# Side-chain swaps in a minibinder against phytanoyl-CoA dioxygenase

An arginine in a loop of phytanoyl-CoA dioxygenase, from leotiomyceta, offered a binder both a positive charge to pair with and a long side chain to lean against. A 72-residue minibinder was modelled across this loop and a nearby strand of the enzyme. All structures and binding outcomes described here were computed, and none came from an assay.

Target sequence: MWEARMEPGVIDAFAKVWGTEELLVSFDSLNVTLPNLKVARAPWPHVDQAPRKRGMHCVQGIINLSHAGPEDGSLVVIPGSHALVEEFFDTQTDSGTWEWRDNRYFNDKDMEWFRKHGLEPQRVVAEPGDLILWDSRTIHWGGEPTEKSQTIRTVIYAAYAPAKLASKEAIVEKQKVFAANGATTHWPHDNIKLRDLKAQLPNGTADPRDKSEPREKPEHTEQLLKLAGVKAY

Starting binder: MSELKEKLEEILDFVFEYAKNIEIYIIEYISEDGEIDEFSLTLDALNSHLSKKSIKEFNKELKELYKRLFIN

A model of the two together, with the target as the first chain:
């Protein structure tokens, strides 16, 4: 994970997006999806930024480790939706109901509003080694593989943002998560909390196969410590 | 235990060799007779501090395991 987070091509892409090399990284997951789906999940469109957070606050990334063709599991986005989401919330919702939670799901009526504005879903195709980027105000969901897919989807989620955008409190919390060998949300610099999930059996009890320690530990280079927020720029 | 469930357990055993804190989303589709007919499996592996070498090994071996269990 950390070697992928330190990949120069990935860091350089986010540095161009933000106009700085002084970046923090999210401690996000490796995702694996098997292609044998018989019962398709309905689309679950959402954004990953609270309505009260205005403008470009986060850019999310997918590092593709597998091929993603039209039949394969992949990201579905609504291109251009990031430019309309603030207008949607301002005109179609009551601001008194807005939550601070950094995810917001859209129902069919909400989705019709975006469709009337000429916006349509698009499944993202990718090759191994491709980087997918999207603004956290972009409407998206996980597109499930079709019955024709034989591709295991393997991706790494990673986001980077300017270190100077992080509060002192966010940096302190991020350092605690790092020291615990923990994961964060998709936010590199904001909404920092430990995602300490335990693998569970179907009956809800802990899965005894779940490890207490990571398989490997990264070398704590200066670059790693700066990306983690442990060492200042 | 259906043949499908045994295959899923073998996949999970392999994944747990590489990953920690797995958020497992398994949808077992059980027919009216109580047999598992199909599944959907998505894994979010948190805190997996794998090297590039280990990620490549994981992907290669998982692909081979999946092919053996579900294709061949």
């Amino acid at each position: 994970m950390w070697e992928a987070r330190m990949e120069p091509g990935v860091i350089d892409a986010f540095a161009k997006v933000w106009g700085t090399e002084e970046l923090l990284v999210s401690f996000d997951s490796l995702n694996v999806t098997l292609p044998n789906l018989k019962v398709a999940r309905a689309p679950w469109p959402h954004v990953d930024q609270a309505p009260r957070k205005r403008g470009m606050h986060c850019v999310q990334g997918i590092i593709n480790l597998s091929h993603a063709g039209p039949e394969d599991g992949s990201l579905v986005v609504i291109p251009g939706s990031h430019a309309l989401v603030e207008e949607f919330f301002d005109t179609q919702t009551d601001s008194g109901t807005w939550e601070w939670r950094d995810n917001r799901y859209f129902n069919d009526k909400d989705m019709e509003w975006f469709r009337k504005h000429g916006l349509e879903p698009q499944r993202v195709v990718a090759e191994p080694g491709d980087l997918i980027l999207w603004d956290s105000r972009t409407i998206h969901w996980g597109g499930e593989p079709t019955e024709k897919s034989q591709t295991i989807r393997t991706v790494i989620y990673a986001a980077y943002a300017p270190a100077k955008l992080a509060s002192k409190e966010a940096i302190v919390e991020k350092q605690k998560v790092f020291a615990a060998n923990g994961a964060t949300t998709h936010w590199p610099h904001d909404n920092i909390k430990l995602r300490d999930l335990k693998a569970q059996l179907p009956n809800g009890t802990a899965d005894p196969r779940d490890k207490s320690e990571p398989r490997e530990k990264p070398e704590h280079t200066e670059q790693l410590l700066k990306l983690a927020g442990v060492k200042a720029y | 235990m259906s043949e499908l469930k045994e295959k899923l357990e073998e996949i999970l055993d392999f994944v747990f060799e590489y990953a920690k804190n797995i958020e497992i989303y398994i949808i077992e589709y059980i027919s009216e007779d109580g047999e598992i007919d199909e599944f959907s499996l998505t894994l979010d592996a948190l805190n997996s501090h794998l090297s590039k070498k280990s990620i490549k090994e994981f992907n290669k071996e998982l692909k081979e395991l999946y092919k053996r269990l579900f294709i061949n």

In the starting model, that arginine, target R209, formed salt bridges with E9 and D13 of the binder's first helix. The binder's second strand paired with the backbone of target L30, V32 and L34, while its second helix covered their side chains. Each candidate carried one swap in the binder and was compared with the reference, the best design up to that point.

## 1. K20→N

Predicted binding of the K20→N candidate was on a par with the starting design. In the loop after the first helix, the lysine had lain along target K211 through P214 and hydrogen-bonded to the backbone of S212. The shorter asparagine kept only E213 and P214, but binder I22 gained a backbone hydrogen bond to target D210, perhaps offsetting the loss. The swap was not kept.

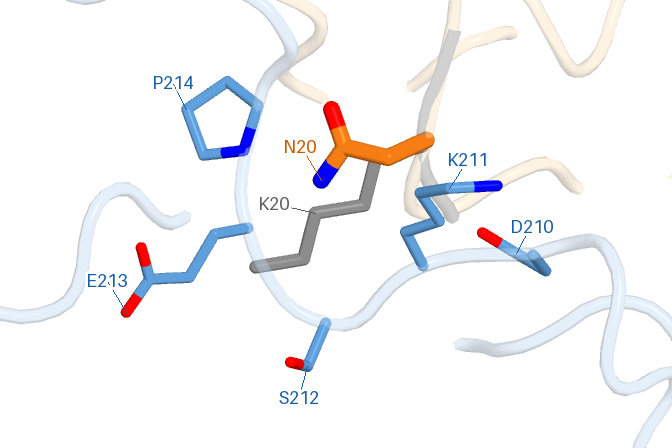
K20→N beside target D210 through P214, with the old side chain in gray, the new one in orange and target residues in blue. Throughout, dashed lines are the polar contacts of just the one model drawn; the text goes by what most predictions agree on, which may be fewer bonds.

## 2. I22→V

Upon I22→V, the complex was predicted to form about as readily as before. The isoleucine, in the first strand, had only grazed target K198, A199 and D210. Valine, also β-branched and suited to strands, made a backbone hydrogen bond with A199, while binder K20 lost touch with target K211. The reference stayed unchanged.

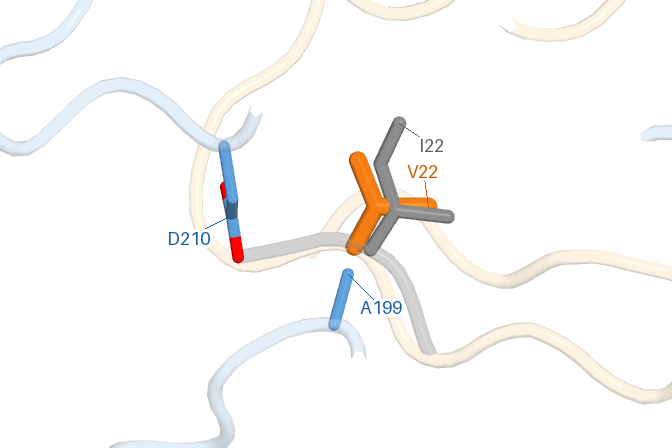
I22→V with target A199 and D210.

## 3. S51→H

In the S51→H candidate, computed recognition of the target was far poorer. The serine, just before the second helix, had hydrogen-bonded to target E216 through both backbone and side chain. A bulky ring may not have fitted there, but the candidate could not be placed reliably on the target, so its contacts remained unknown. Serine was retained.

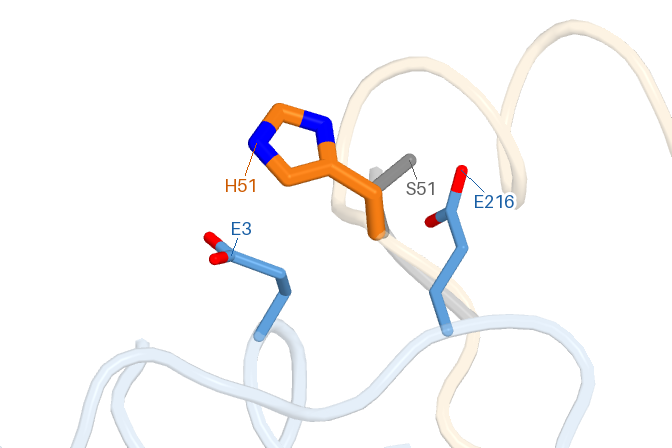
S51→H with target E3 and E216.

## 4. E17→D

In the model, E17→D left the binder no better or worse at binding. This first-helix position hydrogen-bonded to target R215 through its backbone with either residue, which probably explained why side-chain length mattered little. The swap was set aside.

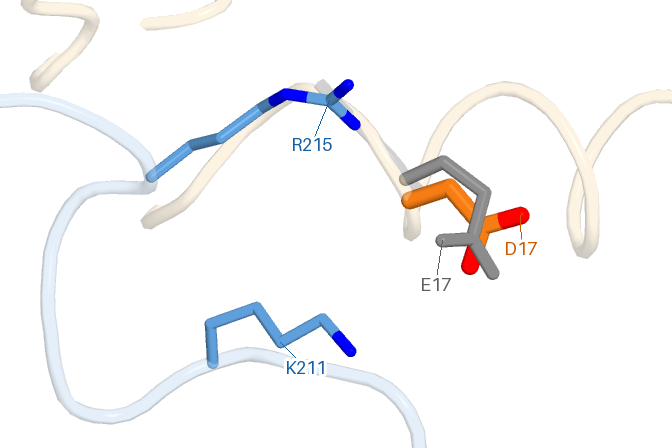
E17→D with target K211 and R215.

## 5. H49→E

The next swap, H49→E, made no appreciable difference to predicted binding. The loop histidine had rested against target N181, P214 and P218. Glutamate gave up N181 but still reached the prolines, which apparently sufficed. The starting design remained the reference.

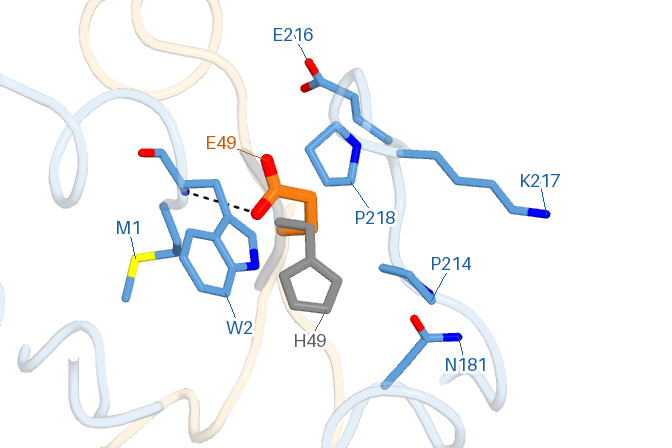
H49→E among target residues including N181, P214 and P218.

## 6. A45→F

For A45→F, the computed result was a gain in binding over the reference. The alanine, in the second strand, had offered only a backbone hydrogen bond to target L30. Phenylalanine preserved that bond and laid its ring against the side chains of target L30 and V32. Burying this nonpolar surface plausibly reinforced the strand pairing, and the candidate became the reference.

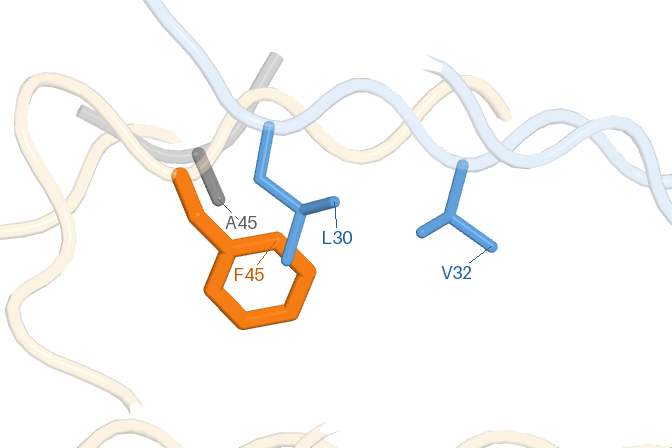
A45→F with target L30 and V32.

## 7. K20→N

Upon K20→N, now made alongside F45, the complex was predicted to form more readily. In this reference the lysine touched only target K211, whereas asparagine reached E213 and P214 as well. Backbone hydrogen bonds also appeared from binder F16 to target K211 and from binder I22 to target A199.

The same swap had been neutral in the starting design, possibly because lysine had more to lose in that pose. The design carrying both F45 and N20 became the reference.

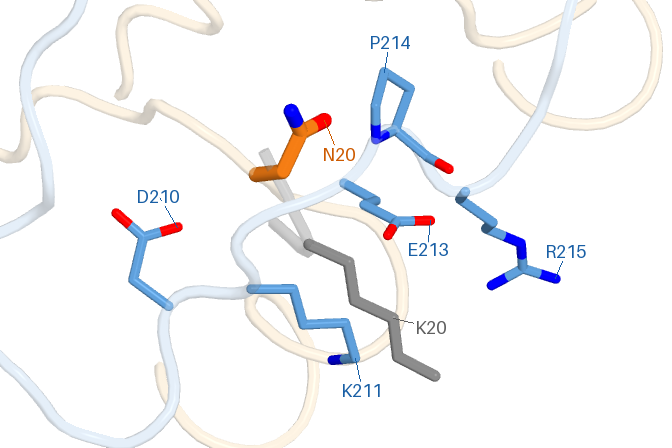
K20→N with target D210, K211, E213, P214 and R215, the old binder superimposed on the new pose.

## 8. H49→E

With H49→E on this background, predicted recognition was poorer than in the reference. Glutamate left target N181 and P214, stayed against P218, and found hydrogen bonds to the backbone of M1, W2 and E216. Meanwhile, binder N47 lost its hydrogen bond to target R5 and its contact with F27, engaging N181 instead, and binder N20 lost target P214.

The new bonds apparently did not repay the disturbance to neighbouring residues, although the starting design had tolerated this swap. Histidine stayed.

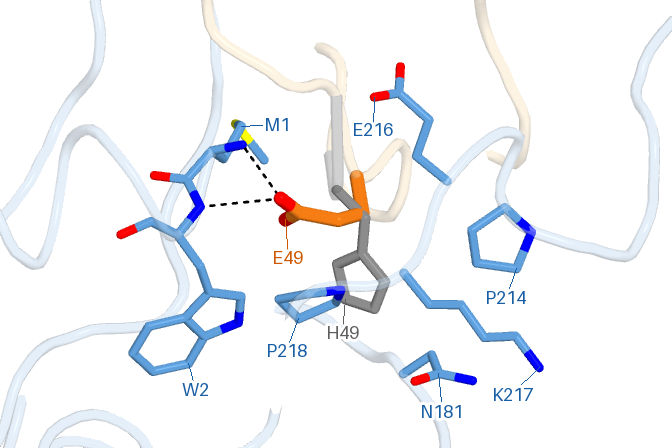
H49→E with target M1, W2, N181, P214 and E216 through P218.

## 9. D44→K

In the model, D44→K left the binder worse at binding. The aspartate, in the second strand, had hydrogen-bonded to target S29 and N31. Lysine merely rested against them and brought its positive charge close to target R195. Lost bonds and repulsion probably outweighed a new hydrogen bond between binder T42 and target T33, and the swap was dropped.

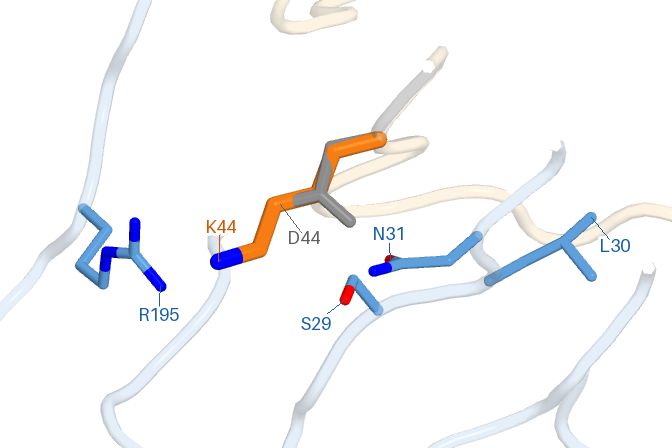
D44→K with target S29, L30, N31 and R195.

## 10. Y18→R

The swap Y18→R left predicted binding about where it had been. The first-helix tyrosine had lain against target R215, which the like-charged arginine scarcely reached. Target R215 lost its hydrogen bond to binder E17 but gained bonds to binder F16 and N20, an exchange that may have evened the balance. The reference was retained.

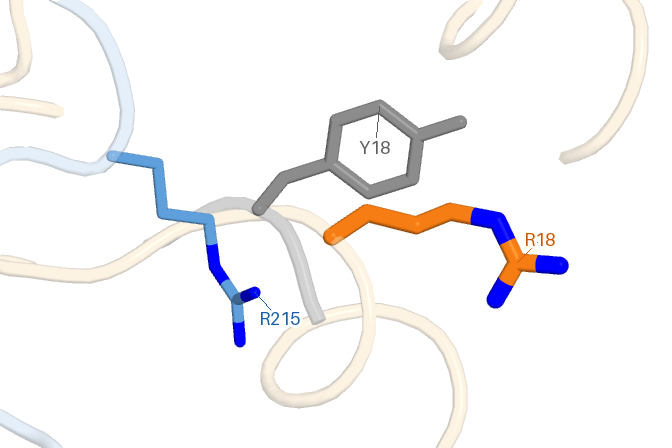
Y18→R with target R215.

## 11. L12→H

For L12→H, the computed result was a loss of binding relative to the reference. Both residues only brushed target R209, so direct contacts did not explain the outcome. Elsewhere, binder I22 lost its backbone bond to target A199, and binder L50 parted from target R215. A polar ring may have unsettled the packing of the first helix within the binder. Leucine stayed.

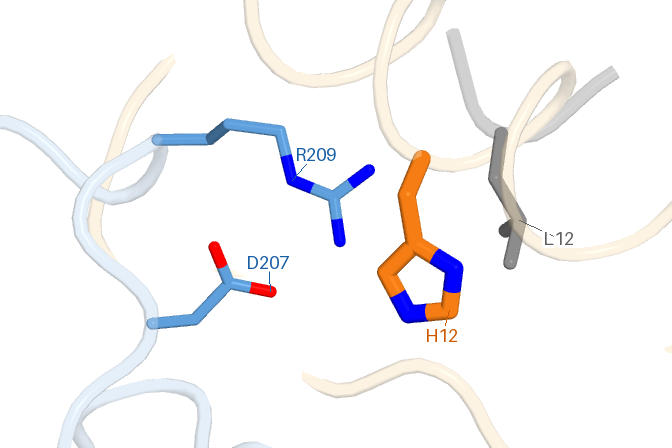
L12→H with target D207 and R209.

## 12. F58→Y

Upon F58→Y, the complex was predicted to form far less readily. The second-helix phenylalanine had sat against target V32, but tyrosine hardly met it. Binder N47 also lost target F27 and its backbone bond with D28, and binder N20 lost target P214. The added hydroxyl probably lacked room or a polar partner in this nonpolar region, shifting the binder. The swap was discarded.

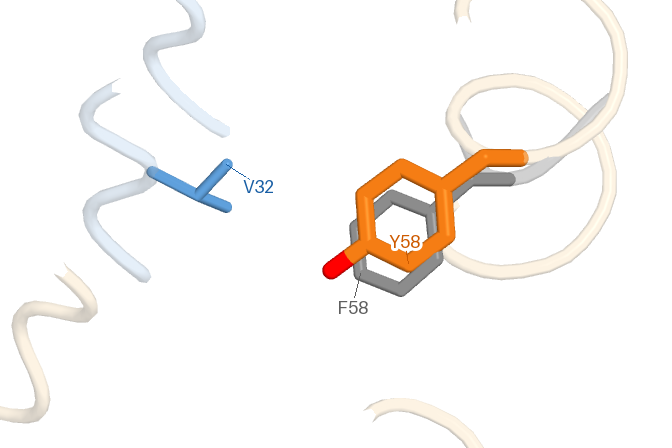
F58→Y with target V32.

## 13. L46→W

In the L46→W candidate, modelled recognition roughly equalled that of the reference. The second-strand leucine had touched target L197, and tryptophan extended this to D28, S29, A183 and R195. Much of the added surface was polar or charged, so covering it with a large aromatic ring may have earned little. The swap was not carried forward.

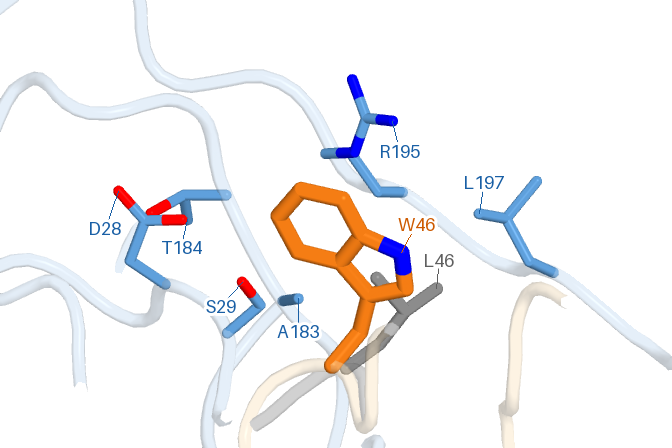
L46→W with target D28, S29, A183, T184, R195 and L197.

## 14. N20→I

In the model, N20→I left the binder less able to bind. Isoleucine met the same target residues as asparagine, namely K211, E213 and P214. However, the hydrogen bonds from binder I22 to target A199 and from binder N47 to target R5 disappeared, as did the contact of binder Y29 with target V39. A β-branched residue may have resisted a loop shape that asparagine allowed. N20 was retained.

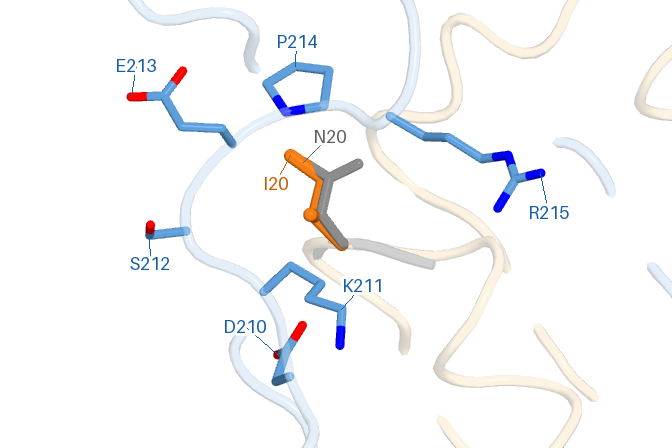
N20→I with target D210 through R215.

## 15. L43→Y

The swap L43→Y greatly weakened predicted binding. Like leucine, tyrosine lay against target V32 and kept the second strand's backbone bond to it. Yet binder F45 lost its own contact with V32, and binder Y29 lost target V39. The larger ring plausibly crowded its neighbour off the nonpolar patch, and the reference stood.

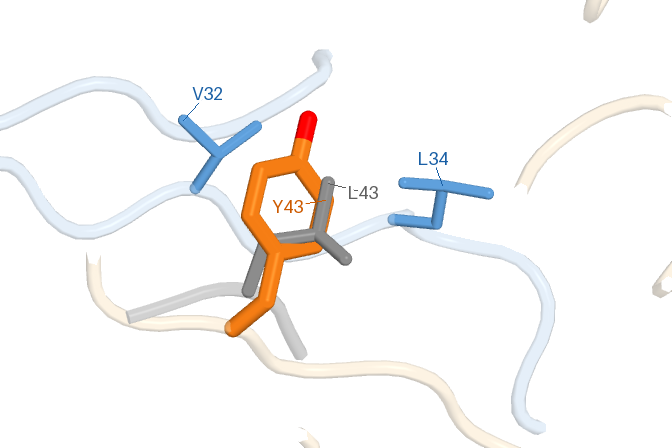
L43→Y with target V32 and L34.

## What the target wanted from a binder

The best design overall carried A45→F and K20→N. It was predicted to bind far better than the start, with a confidently modelled interface.

Final binder: MSELKEKLEEILDFVFEYANNIEIYIIEYISEDGEIDEFSLTLDFLNSHLSKKSIKEFNKELKELYKRLFIN

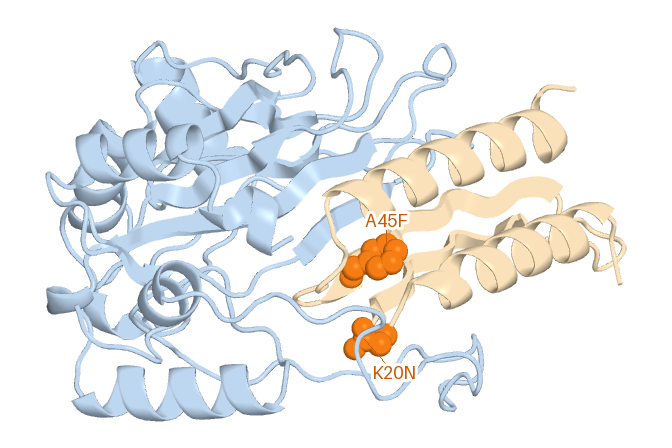
The final complex, with the target in pale blue, the binder in pale orange and the changed side chains, N20 and F45, as orange spheres.

The predictions favored a binder strand paired with target L30, V32 and L34, with closely fitting nonpolar side chains around it. Binder L43, F45 and F58 converged on target V32, while binder L41, L62 and Y66 covered target L34. Phenylalanine suited position 45 better than alanine, but tyrosine at 43 or 58 was very costly.

Around this patch, the predictions favored particular polar residues: D44 bonding to target S29 and N31, a small S51 against target E216, H49 beside the target's prolines and, once F45 was present, N20 in the loop. The salt bridges from binder E9 and D13 to target R209 persisted, though no swap tested them. Binder positions 17, 18, 22 and 46 tolerated the alternatives tried without benefit.

The models argued against a positive charge near target R195, histidine at binder position 12 or 51, isoleucine at 20, and glutamate at 49 in the improved design. Additional contacts did not by themselves raise predicted binding, and several unfavorable swaps kept their own contacts while disturbing others across the interface.